Target, a HypC/HybG/HupF family hydrogenase formation chaperone from a Candidatus Bathyarchaeota archaeon: MCWGVPARVLKLEKFKALVDFGGGIEREVLVAVEDLKVGDYVIVHAGIAISKIDKEEALKVLEAYMDMTIQLAREDGLNEEDVKQYYRELMSEISGGINHE

Starting binder, a 121-residue nanobody numbered sequentially rather than by an antibody scheme: QVQLQESGGGLVQPGGSLRLSCAASGRTFSSDSMSWFRQAPGKEREFVAVALSDGIDTFYADSVQGRFTVSRDDAKNTVYLQMNSLKPEDTAVYYCAIFEVVGGDVETEYWGQGTQVTVSS

Predicted complex (target, then binder):
Amino acid sequence: MCWGVPARVLKLEKFKALVDFGGGIEREVLVAVEDLKVGDYVIVHAGIAISKIDKEEALKVLEAYMDMTIQLAREDGLNEEDVKQYYRELMSEISGGINHE
Amino acid sequence: QVQLQESGGGLVQPGGSLRLSCAASGRTFSSDSMSWFRQAPGKEREFVAVALSDGIDTFYADSVQGRFTVSRDDAKNTVYLQMNSLKPEDTAVYYCAIFEVVGGDVETEYWGQGTQVTVSS
């Protein structure tokens, strides 16, 4: 099963894209999908954009990652609210609802 | 310093098979993804397949999914492309490519010279 991280395309070149993972993390990745445009959402795995998804799908993937991370925090006795806040910030940034830089 | 050399191209009938090899030299690439691209006459170069450095994960263009298999042998610094059920639309020059990633960014691109694959009756 392929595990990838959602990101938004900021800039495009021939075989590469600059993508935004949120949280101030921007990376240049290899493009393995057709018809990619600035503003599109992608799944990135190991430096490669391997599929195109819509905004709602990207948010659902982030929500699923949040849920898994909360379960791990419960098992280890770590602070669940810190996990929730981290993912809420990411989902806000990805949706384009950034209210501070 | 770094060289990528493809081999194994040729003329094959539709439905046939070919196995491409790409030998890398100049340094080891066990920590880098190894990729195949192709360029048909009059078209832009397009992604075909990639084998990740984890030795497990592979990804394919939709047009070749289920017919092509990429693999790597890190001991030989070599990546392979097994092409089955070949179609005339697979006719292209096939390029091996390695993208060196540093700090999460693609820093360097290495390309081979290409090997011709022709699928024709």
């Amino acid at each position: 099963m392929c595990w990838g991280v959602p990101a938004r395309v900021l800039k495009l070149e021939k075989f590469k894209a600059l993508v935004d993972f949120g949280g101030g993390i921007e990376r240049e990745v290899l493009v393995a999908v057709e018809d990619l445009k600035v503003g599109d959402y992608v799944i990135v795995h190991a430096g490669i954009a391997i599929s195109k998804i819509d905004k709602e799908e990207a948010l659902k993937v982030l929500e699923a990652y949040m849920d898994m991370t909360i379960q791990l925090a419960r098992e280890d006795g770590l602070n669940e609210e810190d996990v929730k806040q981290y993912y809420r910030e990411l989902m806000s940034e990805i949706s384009g609802g950034i209210n501070h830089e | 310093q770094v060289q990528l050399q493809e081999s194994g191209g040729g003329l094959v009938q539709p439905g046939g098979s070919l196995r491409l090899s790409c030998a890398a030299s100049g340094r080891t690439f066990s920590s880098d993804s190894m990729s195949w691209f192709r360029q048909a006459p009059g078209k832009e170069r397009e992604f075909v397949a990639v084998a990740l450095s984890d030795g497990i994960d592979t990804f394919y263009a939709d047009s070749v999914q289920g017919r092509f298999t990429v693999s790597r042998d890190d001991a030989k610094n070599t990546v392979y492309l097994q092409m089955n059920s070949l179609k005339p639309e697979d006719t292209a020059v096939y390029y091996c490519a390695i993208f060196e990633v540093v700090g999460g960014d693609v820093e360097t691109e290495y390309w081979g010279q290409g090997t011709q694959v022709t699928v024709s009756s």

The target site comprised strand residues Lys16, Phe21, Arg27 to Val31, Val44, His45, Ile48 and Ile50, and loop residues Cys2, Phe15, Ala32, Glu34, Ala46 and Gly47. All structures and binding outcomes here were predicted by computer, not measured. Each step changed the binder's parent sequence, the best design up to that point.

Step 1 introduced V106I in CDR3. The starting nanobody could not be placed reliably on the target, so Val106 had no assignable contacts. With V106I applied, predicted binding was enhanced, and the variant became the parent sequence. Ile106 lay against target Lys16, Glu28 and Val29, where its extra carbon probably improved the fit to the strand surface.

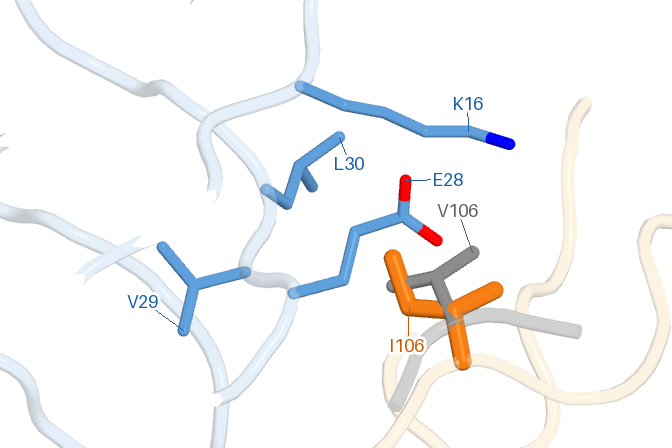
V106I beside target Lys16, Glu28, Val29 and Leu30, with the old side chain gray, the new one orange and target residues blue. Only one of the repeated predictions is pictured each time, with dashes for its possible hydrogen bonds; only those that persist from model to model count as bonds in the text.

Step 2 was G104N+D105N, both in CDR3. Gly104 had grazed target Arg27 and Glu28, while Asp105 rested on Arg27 and hydrogen-bonded to the Glu28 backbone. The pair made for a better predicted binder and was carried forward. Asn105 kept the aspartate's contacts. Asn104 reached target Phe21, Val44 and Gly47 and hydrogen-bonded to the backbone of Ala46 and Gly47. Anchoring of this loop by an amide was a plausible cause, although the two changes were not separated.

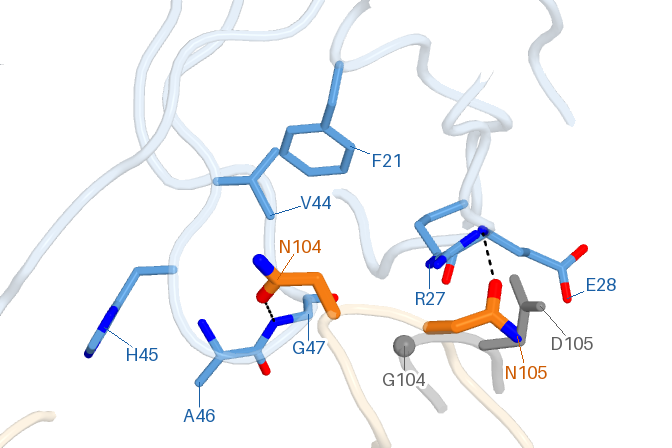
G104N+D105N with target Phe21, Arg27, Glu28, Val44, Ala46 and Gly47.

Step 3 combined N104S+I106L. Asn104 held the target's Ala46–Gly47 loop, and Ile106 now covered Lys16 and Glu28 to Leu30, with a backbone-to-backbone hydrogen bond to Glu28. The pair was flagged for a possible large affinity loss, and no reliable complex was obtained. Serine may have been too short to reach the loop, or leucine's different branching may have fitted the strand poorly.

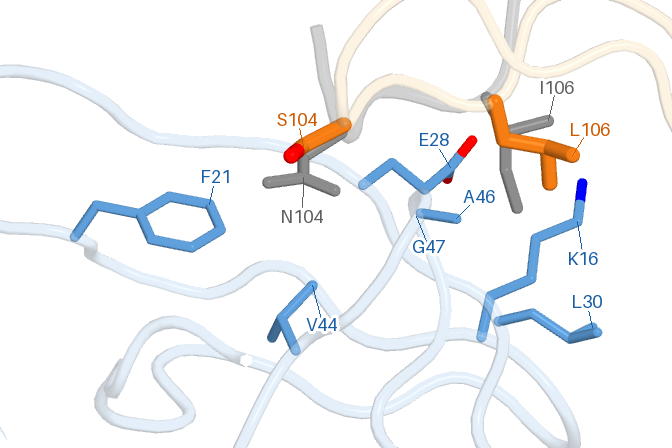
N104S+I106L with target Lys16, Phe21, Glu28, Leu30, Ala46 and Gly47.

Step 4 paired F59S in CDR2 with N105D. Phe59 lay on target Ile50, and Asn105 contacted Arg27 and the Glu28 backbone. F59S+N105D was expected to make the binder much looser than the parent sequence, and its placement became uncertain. Serine gave up a hydrophobic ring, and aspartate restored a negative charge near the acidic Glu28. Either could have contributed, though Asp105 had been accommodated in step 1.

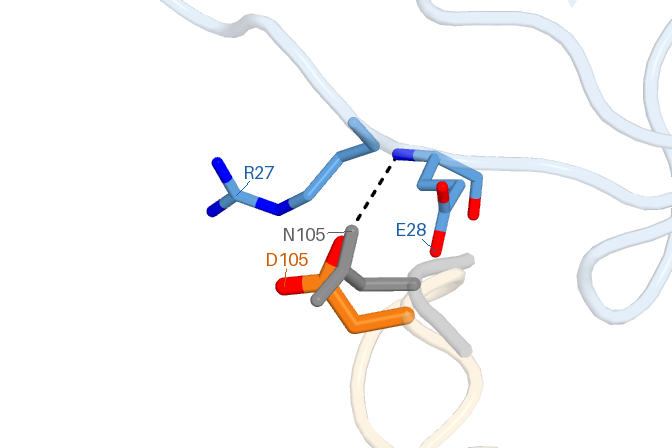
N105D beside target Arg27 and Glu28.

Step 5, N104F+N105D, replaced the asparagines that bonded to the target backbone at Ala46, Gly47 and Glu28. The variant's affinity was estimated to be far lower than that of the parent sequence, with no dependable binding orientation. A phenyl ring could not supply the side-chain hydrogen bonds of Asn104 and may have crowded the site, but the effect of Asp105 again remained unresolved.

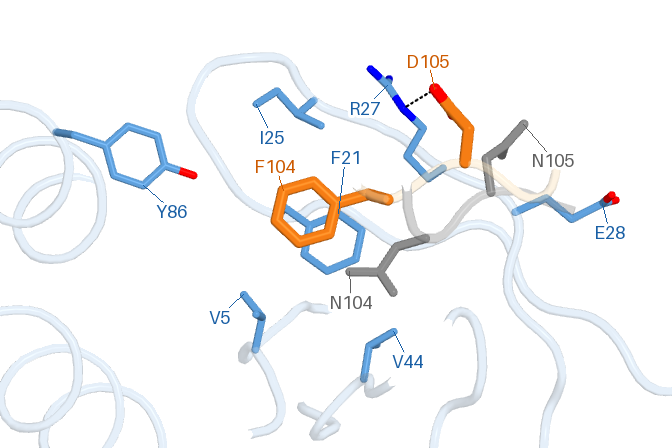
N104F+N105D with target Phe21, Ile25, Arg27, Glu28 and Val44.

Step 6 placed S35D in CDR1, where Ser35 made only marginal contact with target Leu30. With S35D applied, predicted binding was sharply reduced, and the model no longer settled on a complex. A carboxylate beside leucine would probably have shed water without gaining a partner, although disturbance of the nanobody's own fold was also possible.

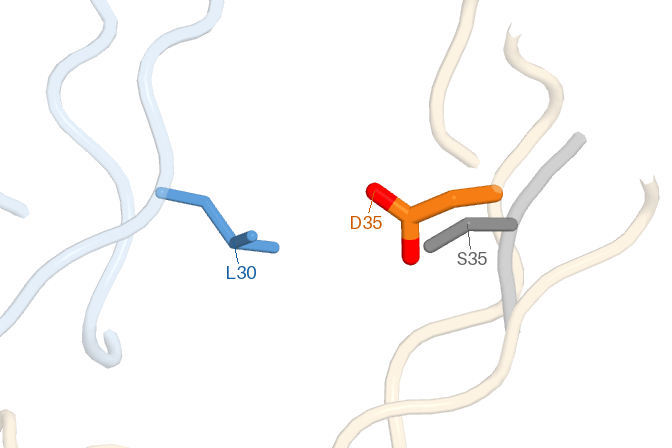
S35D beside target Leu30.

Step 7 made the single change N104T, at the residue lying against target Phe21 and Val44 and bonded to the Ala46–Gly47 backbone. It made for a much worse predicted binder, which could not be positioned with confidence. Threonine is polar but shorter and branched close to the backbone, so the result suggested a need for the reach and geometry of the asparagine amide.

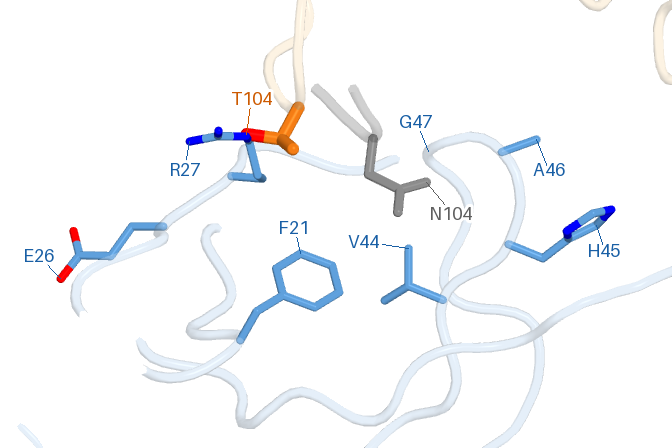
N104T laid onto the parent's pose, with target Phe21, Val44, Ala46 and Gly47.

Step 8 combined S33A in CDR1 with D57E in CDR2. Ser33 had brushed target Ile48, and Asp57 had only just reached His45. S33A+D57E was flagged for a possible affinity gain and became the parent sequence. Glu57 lay against target Cys2 and His45 and hydrogen-bonded to the histidine. Ala33 had no stable contact, and binder Val101 eased away from Gly47. The longer acid offered the simplest explanation, though it was not tested alone.

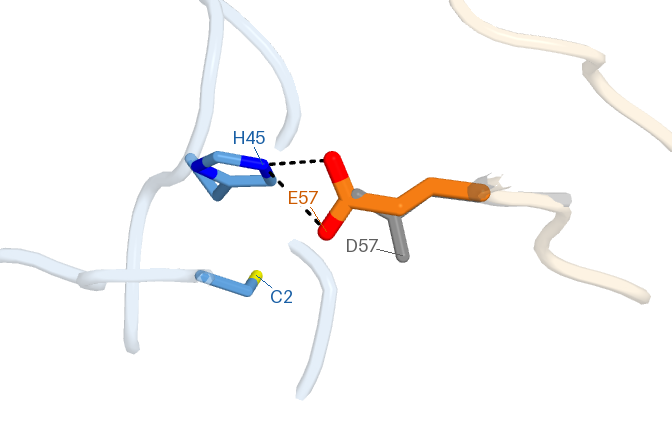
D57E with target Cys2 and His45.

Step 9 was F59L+I106F. Phe59 now spanned target His45 and Ile50, and Ile106 covered Lys16 and Glu28 to Leu30. The pair was expected to make the binder far looser, and it left no trustworthy complex. Both replacements were hydrophobic, which suggested that shape mattered at one or both positions: leucine offered less surface than the ring, and phenylalanine may have been too bulky for the strand.

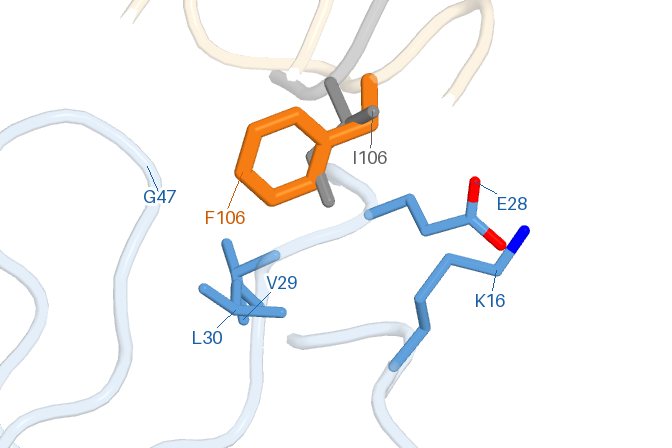
I106F with target Lys16, Glu28, Val29, Leu30 and Gly47.

Step 10 joined E57R to F99L in CDR3. Glu57 contacted target Cys2 and His45, and Phe99 lay on Phe15 and Leu30. The variant's affinity was estimated to be far below that of the parent sequence, and its orientation was unresolved. Arginine replaced a hydrogen-bond acceptor with a positively charged donor beside the histidine, while leucine removed an aromatic partner for Phe15. Either change may have been responsible.

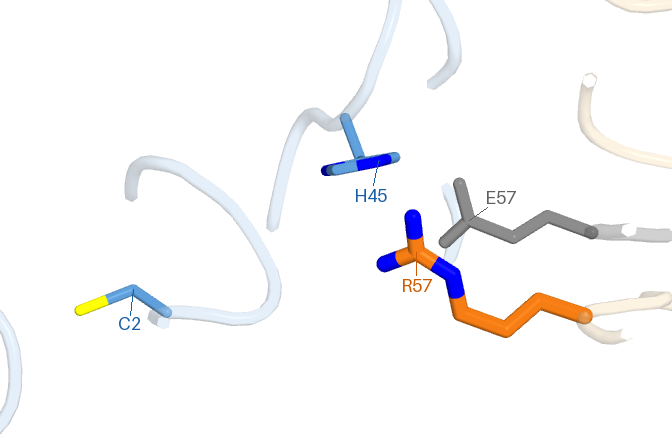
E57R with target Cys2 and His45.

Step 11 introduced S53A in CDR2, at a serine with no persistent target contact. With S53A applied, predicted binding was roughly maintained, and the parent sequence was kept. Ala53 also stayed clear of the target, which probably explained the tolerance. A backbone hydrogen bond between binder Ser63 and target Glu34 disappeared without evident cost.

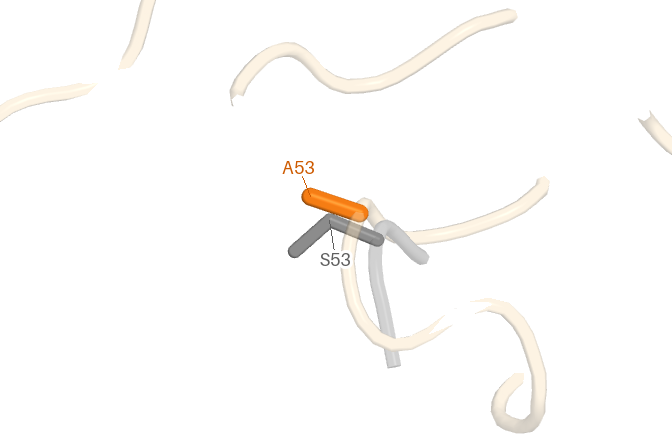
S53A, with no target residue close enough to be drawn.

Step 12 combined L52I in CDR2 with I106K. Leu52 lightly touched target His45, Ala46 and Ile48, and Ile106 sat on the strand surface next to Lys16. L52I+I106K made for a much worse predicted binder, with no credible placement. Lysine would have brought a positive charge near Lys16 and the nonpolar Val29 and Leu30, a likely mismatch, although a role for Ile52 could not be excluded.

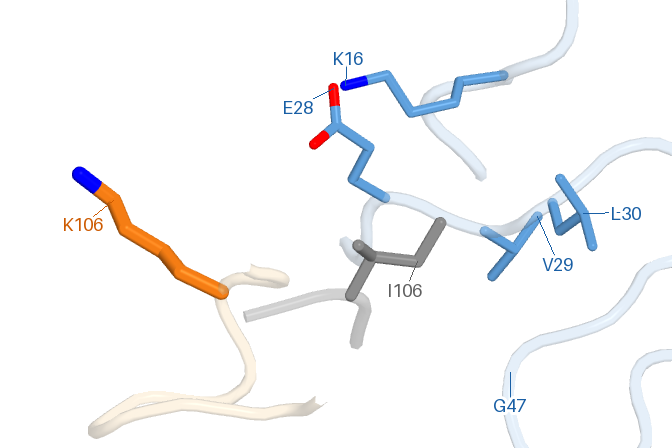
I106K laid onto the parent's pose, with target Lys16, Glu28, Val29 and Leu30.

Step 13 applied N105S to the residue that rested on target Arg27 and bonded to the Glu28 backbone. The change was flagged for a possible affinity loss. Ser105 still touched Arg27 but lacked the hydrogen bond. Binder Gly103 also lost its backbone bond to Arg27, and Ile106 its packing on Glu28. The longer side chain therefore appeared to help hold the neighboring CDR3 residues against the strand.

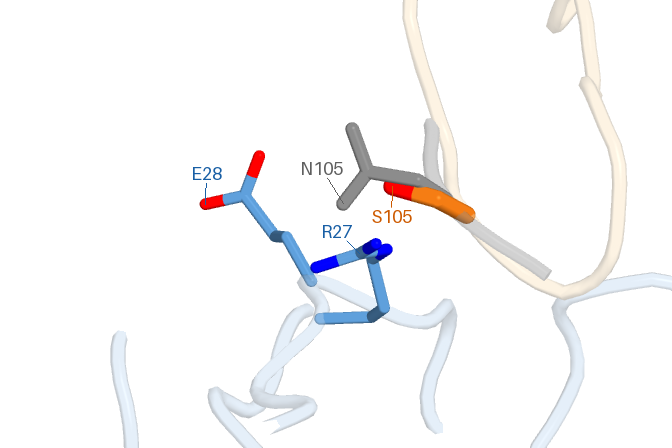
N105S with target Arg27 and Glu28.

Step 14 introduced V101D in CDR3, where Val101 skimmed target Ala46 and Gly47. V101D was expected to make the binder much looser. Asp101 made no lasting contact, and the interface shifted: binder Asn104 left Phe21 and Val44 for Arg27, and Gly103 lost its bond to Arg27. In the framework, Arg45 met target Phe15, and Glu46 approached the like-charged target Glu34. The new charge probably displaced CDR3 from its seat.

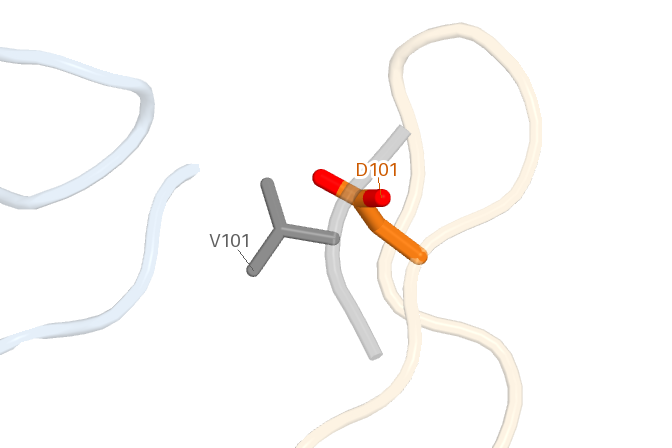
V101D, with the old binder laid onto the new pose and no target residue close enough to be drawn.

Step 15 was F59S+I106G, replacing the ring on target His45 and Ile50 and the isoleucine on Lys16 and Glu28 to Leu30. The variant's affinity was estimated to be much lower than that of the parent sequence, and no convincing complex remained. The pair removed hydrophobic surface from separate parts of the interface, and glycine may also have made CDR3 more flexible.

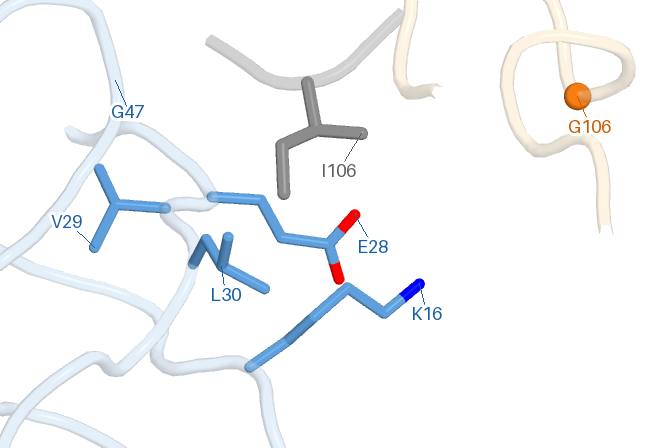
I106G laid onto the parent's pose, with target Lys16, Glu28, Val29 and Leu30.

Step 16, N104R+I106L, altered the residues engaging the target's Ala46–Gly47 loop and its Glu28 to Leu30 strand. With both applied, predicted binding was greatly reduced. Arg104 touched only Phe21 and made no bonds to the loop. Leu106 kept the backbone bond to Glu28 but packed only on Lys16. Both positions thus seemed to fit less well, and a new contact between binder Val101 and Gly47 evidently did not compensate.

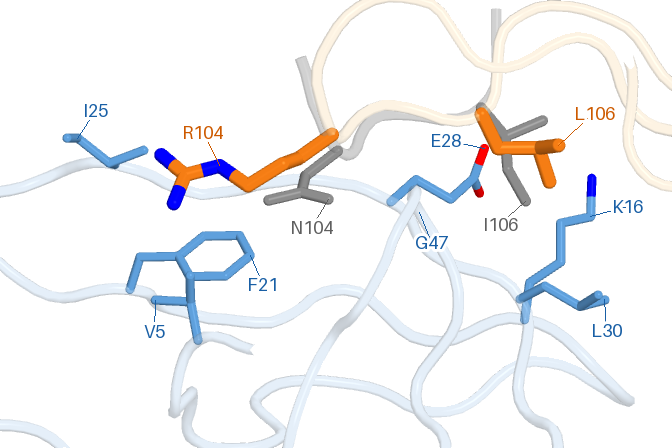
N104R+I106L with target Lys16, Phe21, Glu28, Leu30 and Gly47.

Step 17 combined N105H+I106W, at the adjacent residues that both hydrogen-bonded to the target Glu28 backbone. The pair made for a far worse predicted binder. His105 and Trp106 retained the packing partners of their predecessors, and binder Val101 gained contact with Ala46. However, the bonds to Glu28 were lost, as was that from Gly103 to Arg27. The larger rings probably held the CDR3 backbone away from the strand.

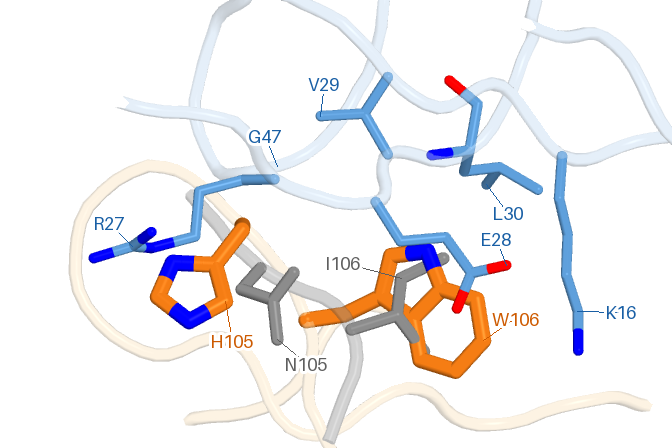
N105H+I106W with target Lys16, Arg27, Glu28, Val29 and Leu30.

Step 18 made V50I+L52M in CDR2. Val50 lay on target Ile48, and Leu52 was at the edge of His45, Ala46 and Ile48. The pair was flagged for a possible affinity loss. Both new side chains packed on Ile48, so the contacts did not explain the decline.

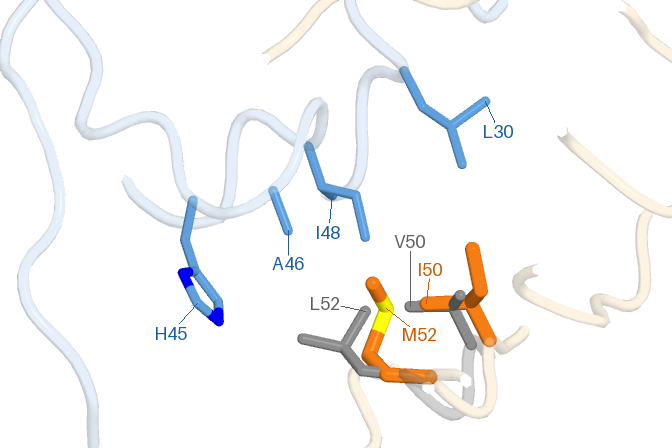
V50I+L52M with target Leu30, His45, Ala46 and Ile48.

Step 19 paired T28D in CDR1 with G103D in CDR3. Binder Thr28 had no consistent target contact, and Gly103 bonded through its backbone to target Arg27. T28D+G103D was expected to make the binder tighter and was adopted. Asp103 kept that bond and added a salt bridge to Arg27, while Asp28 remained off the interface. Binder Leu52 settled on Ala46, and the bond between Ser63 and target Glu34 was lost. Charge pairing with Arg27 was the likeliest cause, although neither change was isolated.

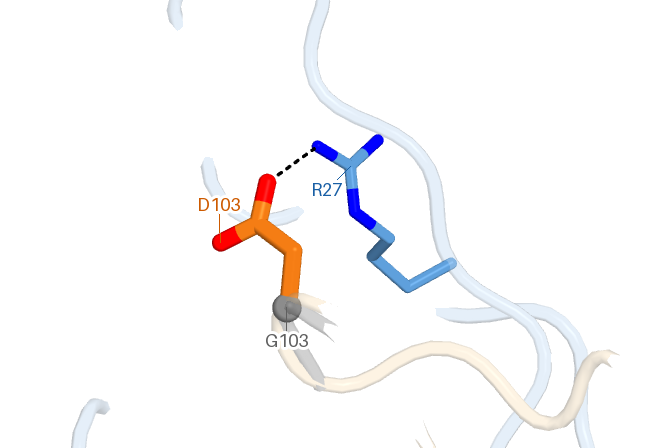
G103D beside target Arg27.

The best design overall carried T28D+S33A+D57E+G103D+G104N+D105N+V106I. It was predicted to bind far better than the starting nanobody, with moderate confidence in the modelled interface.

Final sequence: QVQLQESGGGLVQPGGSLRLSCAASGRDFSSDAMSWFRQAPGKEREFVAVALSDGIETFYADSVQGRFTVSRDDAKNTVYLQMNSLKPEDTAVYYCAIFEVVDNNIETEYWGQGTQVTVSS

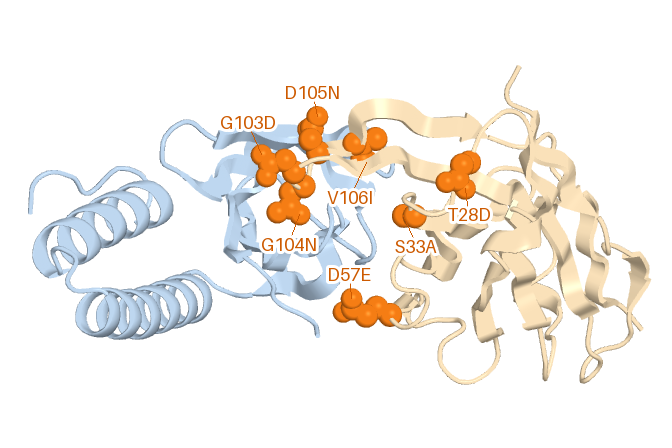
The whole final complex, with the target pale blue, the binder pale orange and side chains that differ from the start as orange spheres.

The predictions favored a CDR3 fitted closely along the target's Arg27 to Leu30 strand. This involved an acid at binder position 103 facing Arg27, asparagine at 104 for the Ala46–Gly47 backbone, asparagine at 105 for the Glu28 backbone, and isoleucine at 106 to cover the strand while preserving backbone pairing. Binder Glu109 added a salt bridge to target Lys16.

Around this core, binder Phe37, Phe99 and Trp111 supplied aromatic surface for the target's Phe15 and Leu30 patch, and Phe47 covered Ala32. In CDR2, the favored arrangement was valine at 50 on target Ile48, leucine at 52 on Ala46, a long acid at 57 for His45, and phenylalanine at 59 across His45 and Ile50. Binder Asp62 remained near target Glu34, a like-charge pairing that was never tested.

The clearest changes to avoid, each disfavored on its own, were aspartate at 35 or 101 beside nonpolar target residues, threonine at 104 and serine at 105. Every variant that replaced Ile106, Phe59 or Phe99 also had much weaker predicted binding, though always with a second change present. Overall, the predictions favored charges with a specific partner and side chains sized to preserve the hydrogen bonds to the target backbone.